Antibody Fv design against a Thermoproteaceae nucleotidyltransferase domain

The binder covered a surface of helices, strands and loops on a polymerase beta nucleotidyltransferase domain-containing protein from Thermoproteaceae. Nothing here was made or assayed, and all structures and binding effects were computed.

Target sequence, possibly a single domain: MRLVYRIDVETALERIRPILSKRRLAVLFGSALYSQEVHDIDILIDGRDLEEALRLAAELELAIRAPADVVPLELAPPCLVAEALAKGVIITADPDYLDGAAYLAVGQCQDLLLKLREVGIIL

Starting Fv: VH: QVQLVQSGAEVKKPGASVKVSCKASGYTSYYYSMHWVRQAPGQGLEWMGETRVNVGFTTYNEKFKGKATMTRDTSTSTAYMELSSLRSEDTAVYYCTIMGRPRQYFDYWGQGTLVTVSS VL: DIVMTQTPLSLSVTPGQPASISCRSSQSLVTFFGNNDLEWYLQKPGQSPKLLIYKASNRYSGVPDRFSGSGSGTDFTLKISRVEAEDVGVYYCFQNFLFPPTFGQGTKLEIK

Residues were numbered sequentially along each chain. Each variant was compared with the parent sequence, the best design up to that point.

The first variant combined heavy-chain F57→W with light-chain F32→Y and F33→Y, and its predicted binding was superior. In CDR-H2, F57 had rested against target L98 and D99. The larger tryptophan also reached I90 and A102 and hydrogen-bonded to D99, which phenylalanine cannot do with its side chain. In CDR-L1, Y33 added target S31 to its contacts with G30 and Y34, while position 32 went from grazing target E83 to having no stable contact. All three substitutions were kept, though their individual contributions were unresolved.

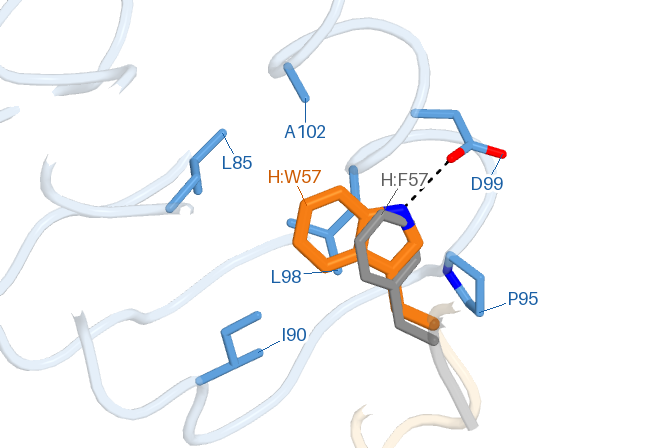
Heavy-chain F57→W near target I90, L98, D99 and A102, with the old side chain gray, the new one orange and target residues blue. The close-ups each come from a single predicted structure, whose polar contacts are dashed; the text follows the consensus of the predictions, so the two can differ.

Light-chain D37→Y was predicted to weaken the interaction greatly. The CDR-L1 aspartate had formed a salt bridge with target K87, and with tyrosine the complex could not be modelled reliably. Losing the charge, adding a bulky ring, or both probably accounted for this.

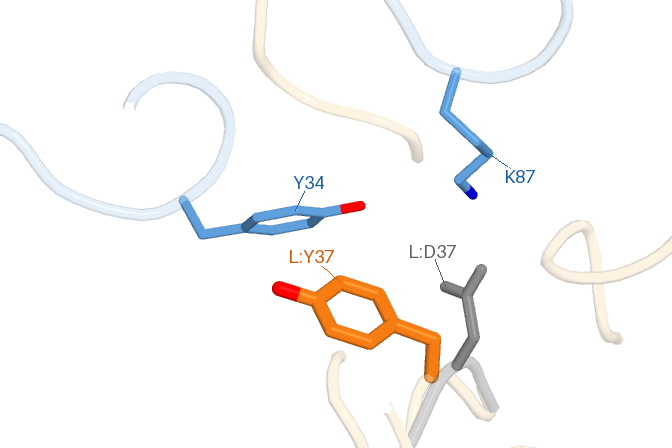
Light-chain D37→Y laid onto the parent's pose, beside target Y34 and K87.

In terms of predicted binding, light-chain F97→L was an improvement and was carried forward. The CDR-L3 phenylalanine had made no consistent contact, whereas leucine settled against target E83, perhaps because a smaller, branched side chain fitted better beside that helix. Elsewhere, light-chain Q27 gained target R117 and heavy-chain W57 gained P95, while contacts with target V89 and S31 were lost.

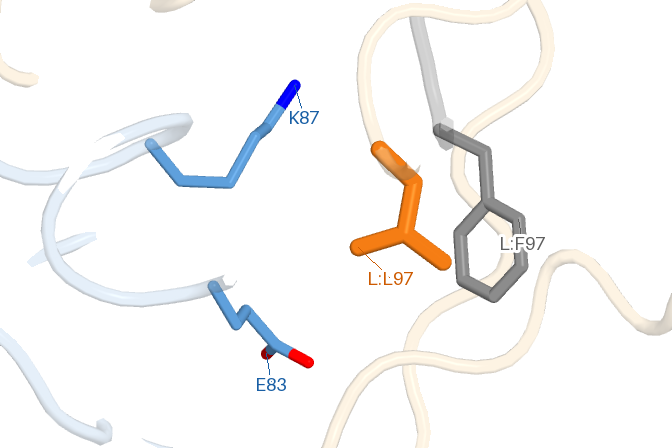
Light-chain F97→L with target E83 and K87.

Given heavy-chain R52→K and P102→L, the model expected sharply diminished binding. In CDR-H2, R52 had hydrogen-bonded to the backbone of target L85, A86 and G88, but lysine retained only the packing against I90. Arginine's broad guanidinium group can serve several carbonyls at once, a role that lysine's amine apparently could not fill. In CDR-H3, position 102 exchanged target L33 for V9.

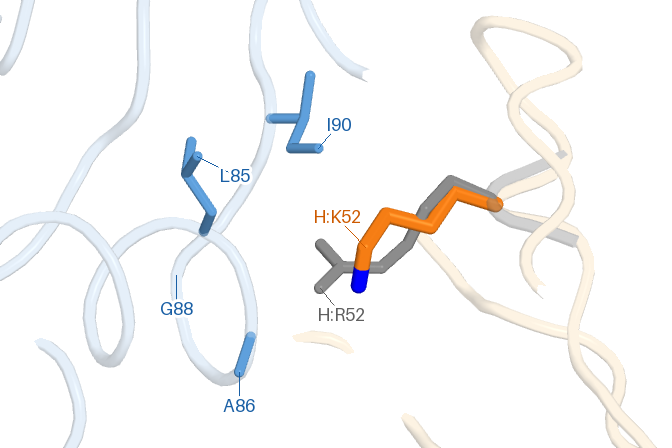
Heavy-chain R52→K with target L85, A86, G88 and I90.

Heavy-chain R52→K with V55→I was computed to bind far less well than the parent sequence. The backbone hydrogen bonds disappeared again. V55 had lain along target I90, T92 and A93, yet the larger isoleucine touched only I90. Lysine was common to this variant and the last, making it the likelier cause and suggesting that positive charge alone was insufficient.

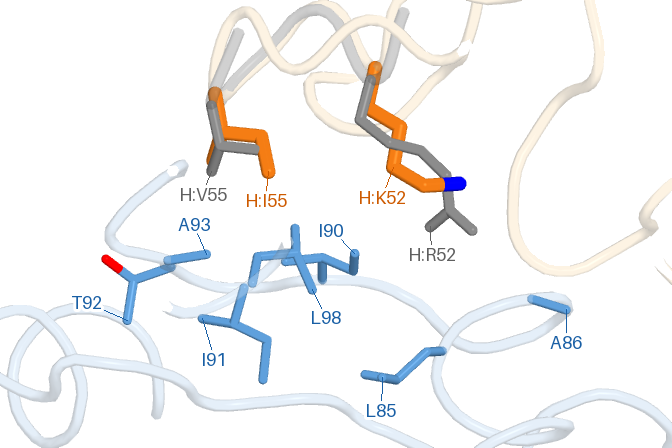
Heavy-chain R52→K and V55→I near target L85, A86 and the I90–A93 strand.

Heavy-chain Q104→L with light-chain Y32→F and N96→D weakened the modelled interaction. L104 kept target K87 but lost Y34. Light-chain Y32, which by then lay against target C79, L80 and E83 and made a backbone hydrogen bond to E83, gave way to a phenylalanine that only brushed E83. D96 added a salt bridge to target K87, but light-chain T31 and L97 also came away from E83. The looser hold on that helix may have outweighed the new charge pair.

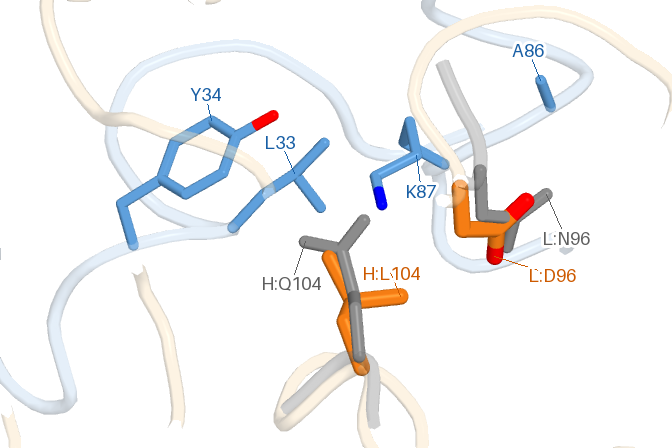
Heavy-chain Q104→L and light-chain N96→D near target L33, Y34, A86 and K87.

Heavy-chain Y31→F and R101→G with light-chain Y32→F gave neither a predicted gain nor a loss, and the parent sequence stayed. In CDR-H1, F31 kept most of the tyrosine's hydrophobic contacts but could not hydrogen-bond to target R17. G101 gave up the arginine's hydrogen bonds to the backbone of target A86 and K87, and scarcely reached E10 and V89. Light-chain F32 preserved the tyrosine's contacts this time. R101 therefore seemed dispensable, although opposing effects could have cancelled.

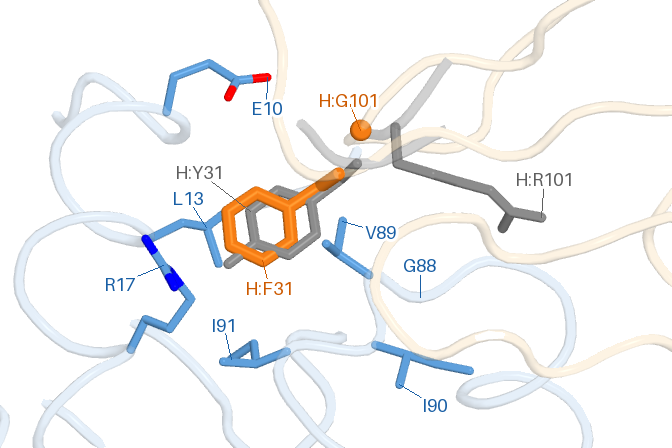
Heavy-chain Y31→F and R101→G near target E10, L13, R17 and V89.

With heavy-chain R101→I and P102→L, the model expected improved binding, and both entered the parent sequence. I101 traded the arginine's backbone hydrogen bonds for packing against target E10 and L13, while keeping V89. L102 touched target V9 as well as the proline's partner, L33. Heavy-chain R103 picked up hydrogen bonds to target A86 and K87, though heavy-chain Y31 and Q104 lost some packing. Aliphatic side chains plausibly suited this largely hydrophobic patch, but neither substitution was tried alone.

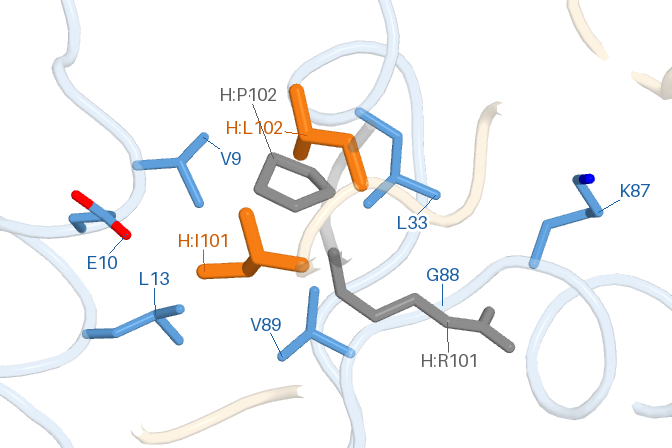
Heavy-chain R101→I and P102→L with target V9, E10, L13, L33 and V89.

Predicted binding of the heavy-chain R52→D, G56→N and R103→I variant was far inferior. R52 had bonded to the backbone of target L85 and G88, R103 had engaged A86 and K87, and G56 had only skimmed P95. No dependable pose emerged. Aspartate and isoleucine side chains cannot donate hydrogen bonds to carbonyls, a plausible explanation, though the three effects could not be separated.

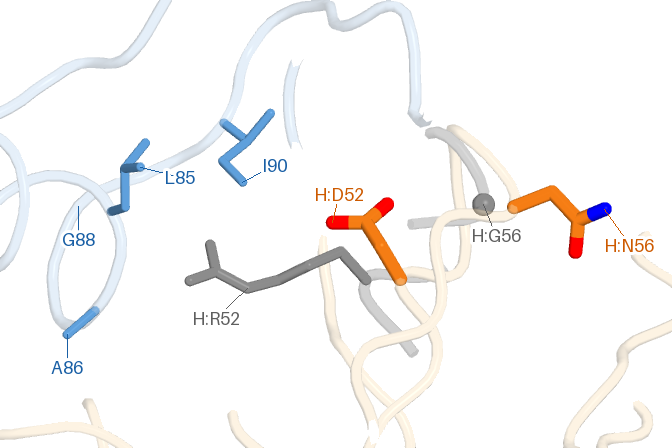
Heavy-chain R52→D and G56→N laid onto the parent's pose, near target L85, A86, G88 and I90.

Heavy-chain Y31→F on its own weakened the predicted interaction. Phenylalanine kept target L13 and V89 and added R17 and I91. Other contacts shifted both ways: heavy-chain R103 and Q104 gained hydrogen bonds, whereas heavy-chain I101 lost target V89 and light-chain Y33 lost its bond to target G30. The contacts did not clearly explain the result.

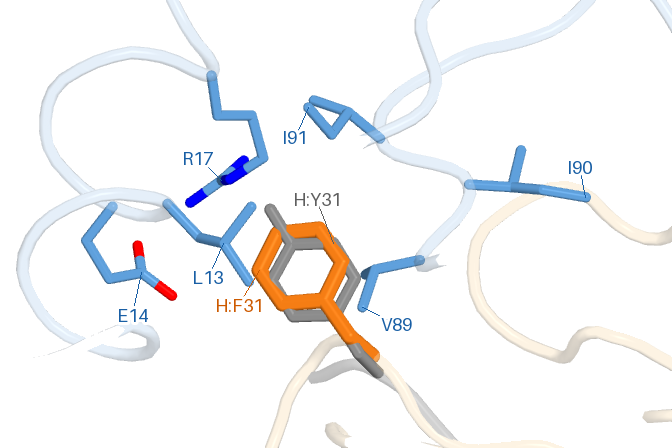
Heavy-chain Y31→F with target L13, R17, V89 and I91.

Light-chain Y32→V was a step backward in computed binding. Tyrosine had packed against target L80 and E83 and made a backbone hydrogen bond to E83, while valine kept only the E83 packing. It was probably too short to span that face of the helix.

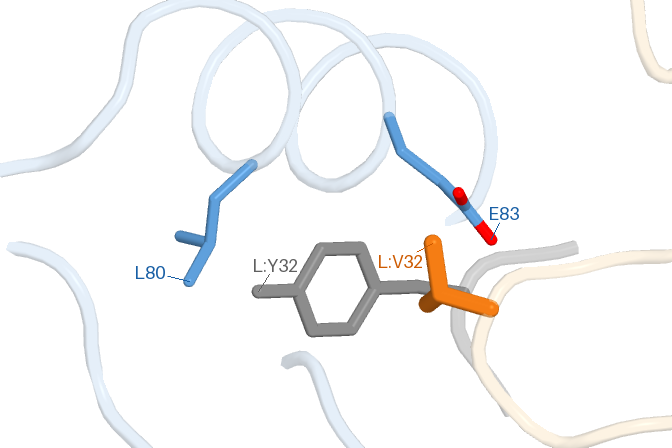
Light-chain Y32→V with target L80 and E83.

For heavy-chain N54→T and I101→F with light-chain Y33→H, expected binding was greatly diminished. N54 had hydrogen-bonded to the backbone of target I90, I101 had fitted against E10, L13 and V89, and light-chain Y33 had covered target G30 and Y34. The variant could not be placed with confidence. A shorter polar group at 54, crowding at 101 or a smaller ring at 33 could each have contributed.

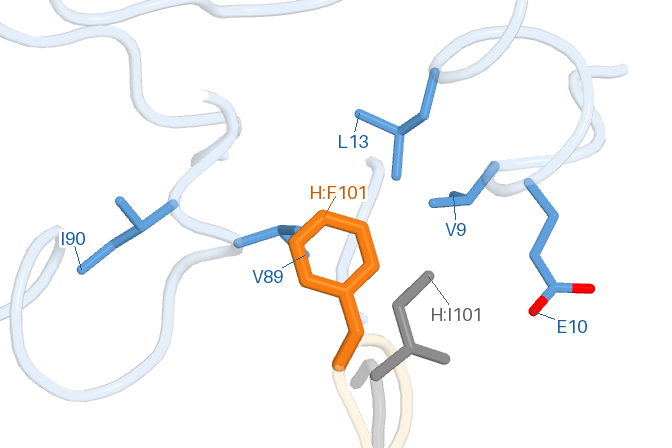
Heavy-chain I101→F laid onto the parent's pose, near target E10, L13 and V89.

Heavy-chain G56→V was indistinguishable from the parent sequence in predicted binding and was not adopted. Glycine and valine alike made only glancing contact with target P95, so the added side chain seemed to have little to act on.

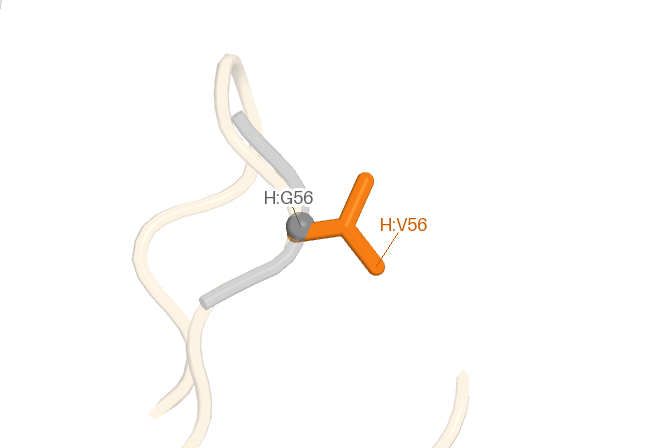
Heavy-chain G56→V, with no target residue near enough to be drawn.

Light-chain L97→F, which restored the starting residue, was predicted to weaken the interaction substantially. Leucine had nestled against target E83 and K87, but phenylalanine hardly met K87. Heavy-chain I101 also lost target L13, and heavy-chain R103 lost its backbone hydrogen bond to K87. The rigid ring presumably fitted poorly, consistent with the earlier gain from leucine.

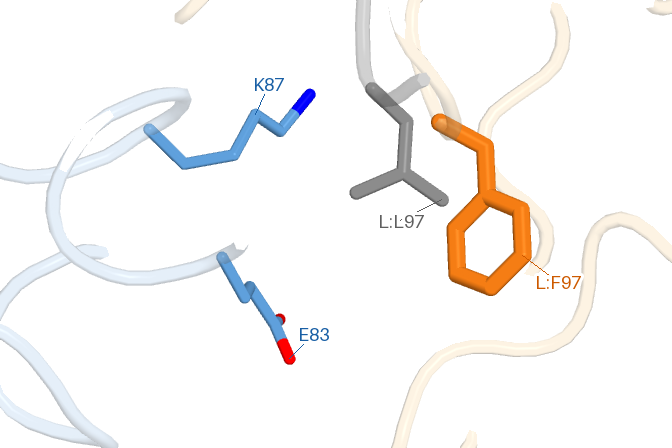
Light-chain L97→F with target E83 and K87.

The best design carried heavy-chain F57→W, R101→I and P102→L and light-chain F32→Y, F33→Y and F97→L. Its interface was modelled with confidence, and it was predicted to bind far better than the starting Fv.

Final sequence: VH: QVQLVQSGAEVKKPGASVKVSCKASGYTSYYYSMHWVRQAPGQGLEWMGETRVNVGWTTYNEKFKGKATMTRDTSTSTAYMELSSLRSEDTAVYYCTIMGILRQYFDYWGQGTLVTVSS VL: DIVMTQTPLSLSVTPGQPASISCRSSQSLVTYYGNNDLEWYLQKPGQSPKLLIYKASNRYSGVPDRFSGSGSGTDFTLKISRVEAEDVGVYYCFQNLLFPPTFGQGTKLEIK

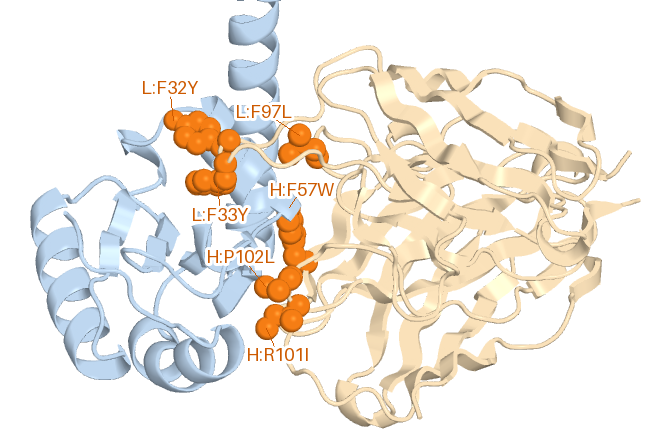
The final complex, with the target pale blue, the binder pale orange and side chains that differ from the start shown as orange spheres.

Overall, the predictions favored a binder that satisfied the target's L85–G88 segment, with heavy-chain R52 bonding to its backbone and light-chain D37 pairing with K87. Single substitutions also supported leucine at light-chain 97 and tyrosine at light-chain 32, both against the helix bearing target E83, and tyrosine at heavy-chain 31. Evidence from combined substitutions favored heavy-chain W57 near target L98 and D99, aliphatic heavy-chain I101 and L102 over target V9, L13, L33 and V89, and light-chain Y33 beside target Y34. Heavy-chain N54 and R103 supplied further hydrogen bonds but were never varied alone, and heavy-chain 56 tolerated valine. The predictions argued against lysine or aspartate at heavy-chain 52, tyrosine at light-chain 37, phenylalanine at light-chain 97 or heavy-chain 31, and valine at light-chain 32.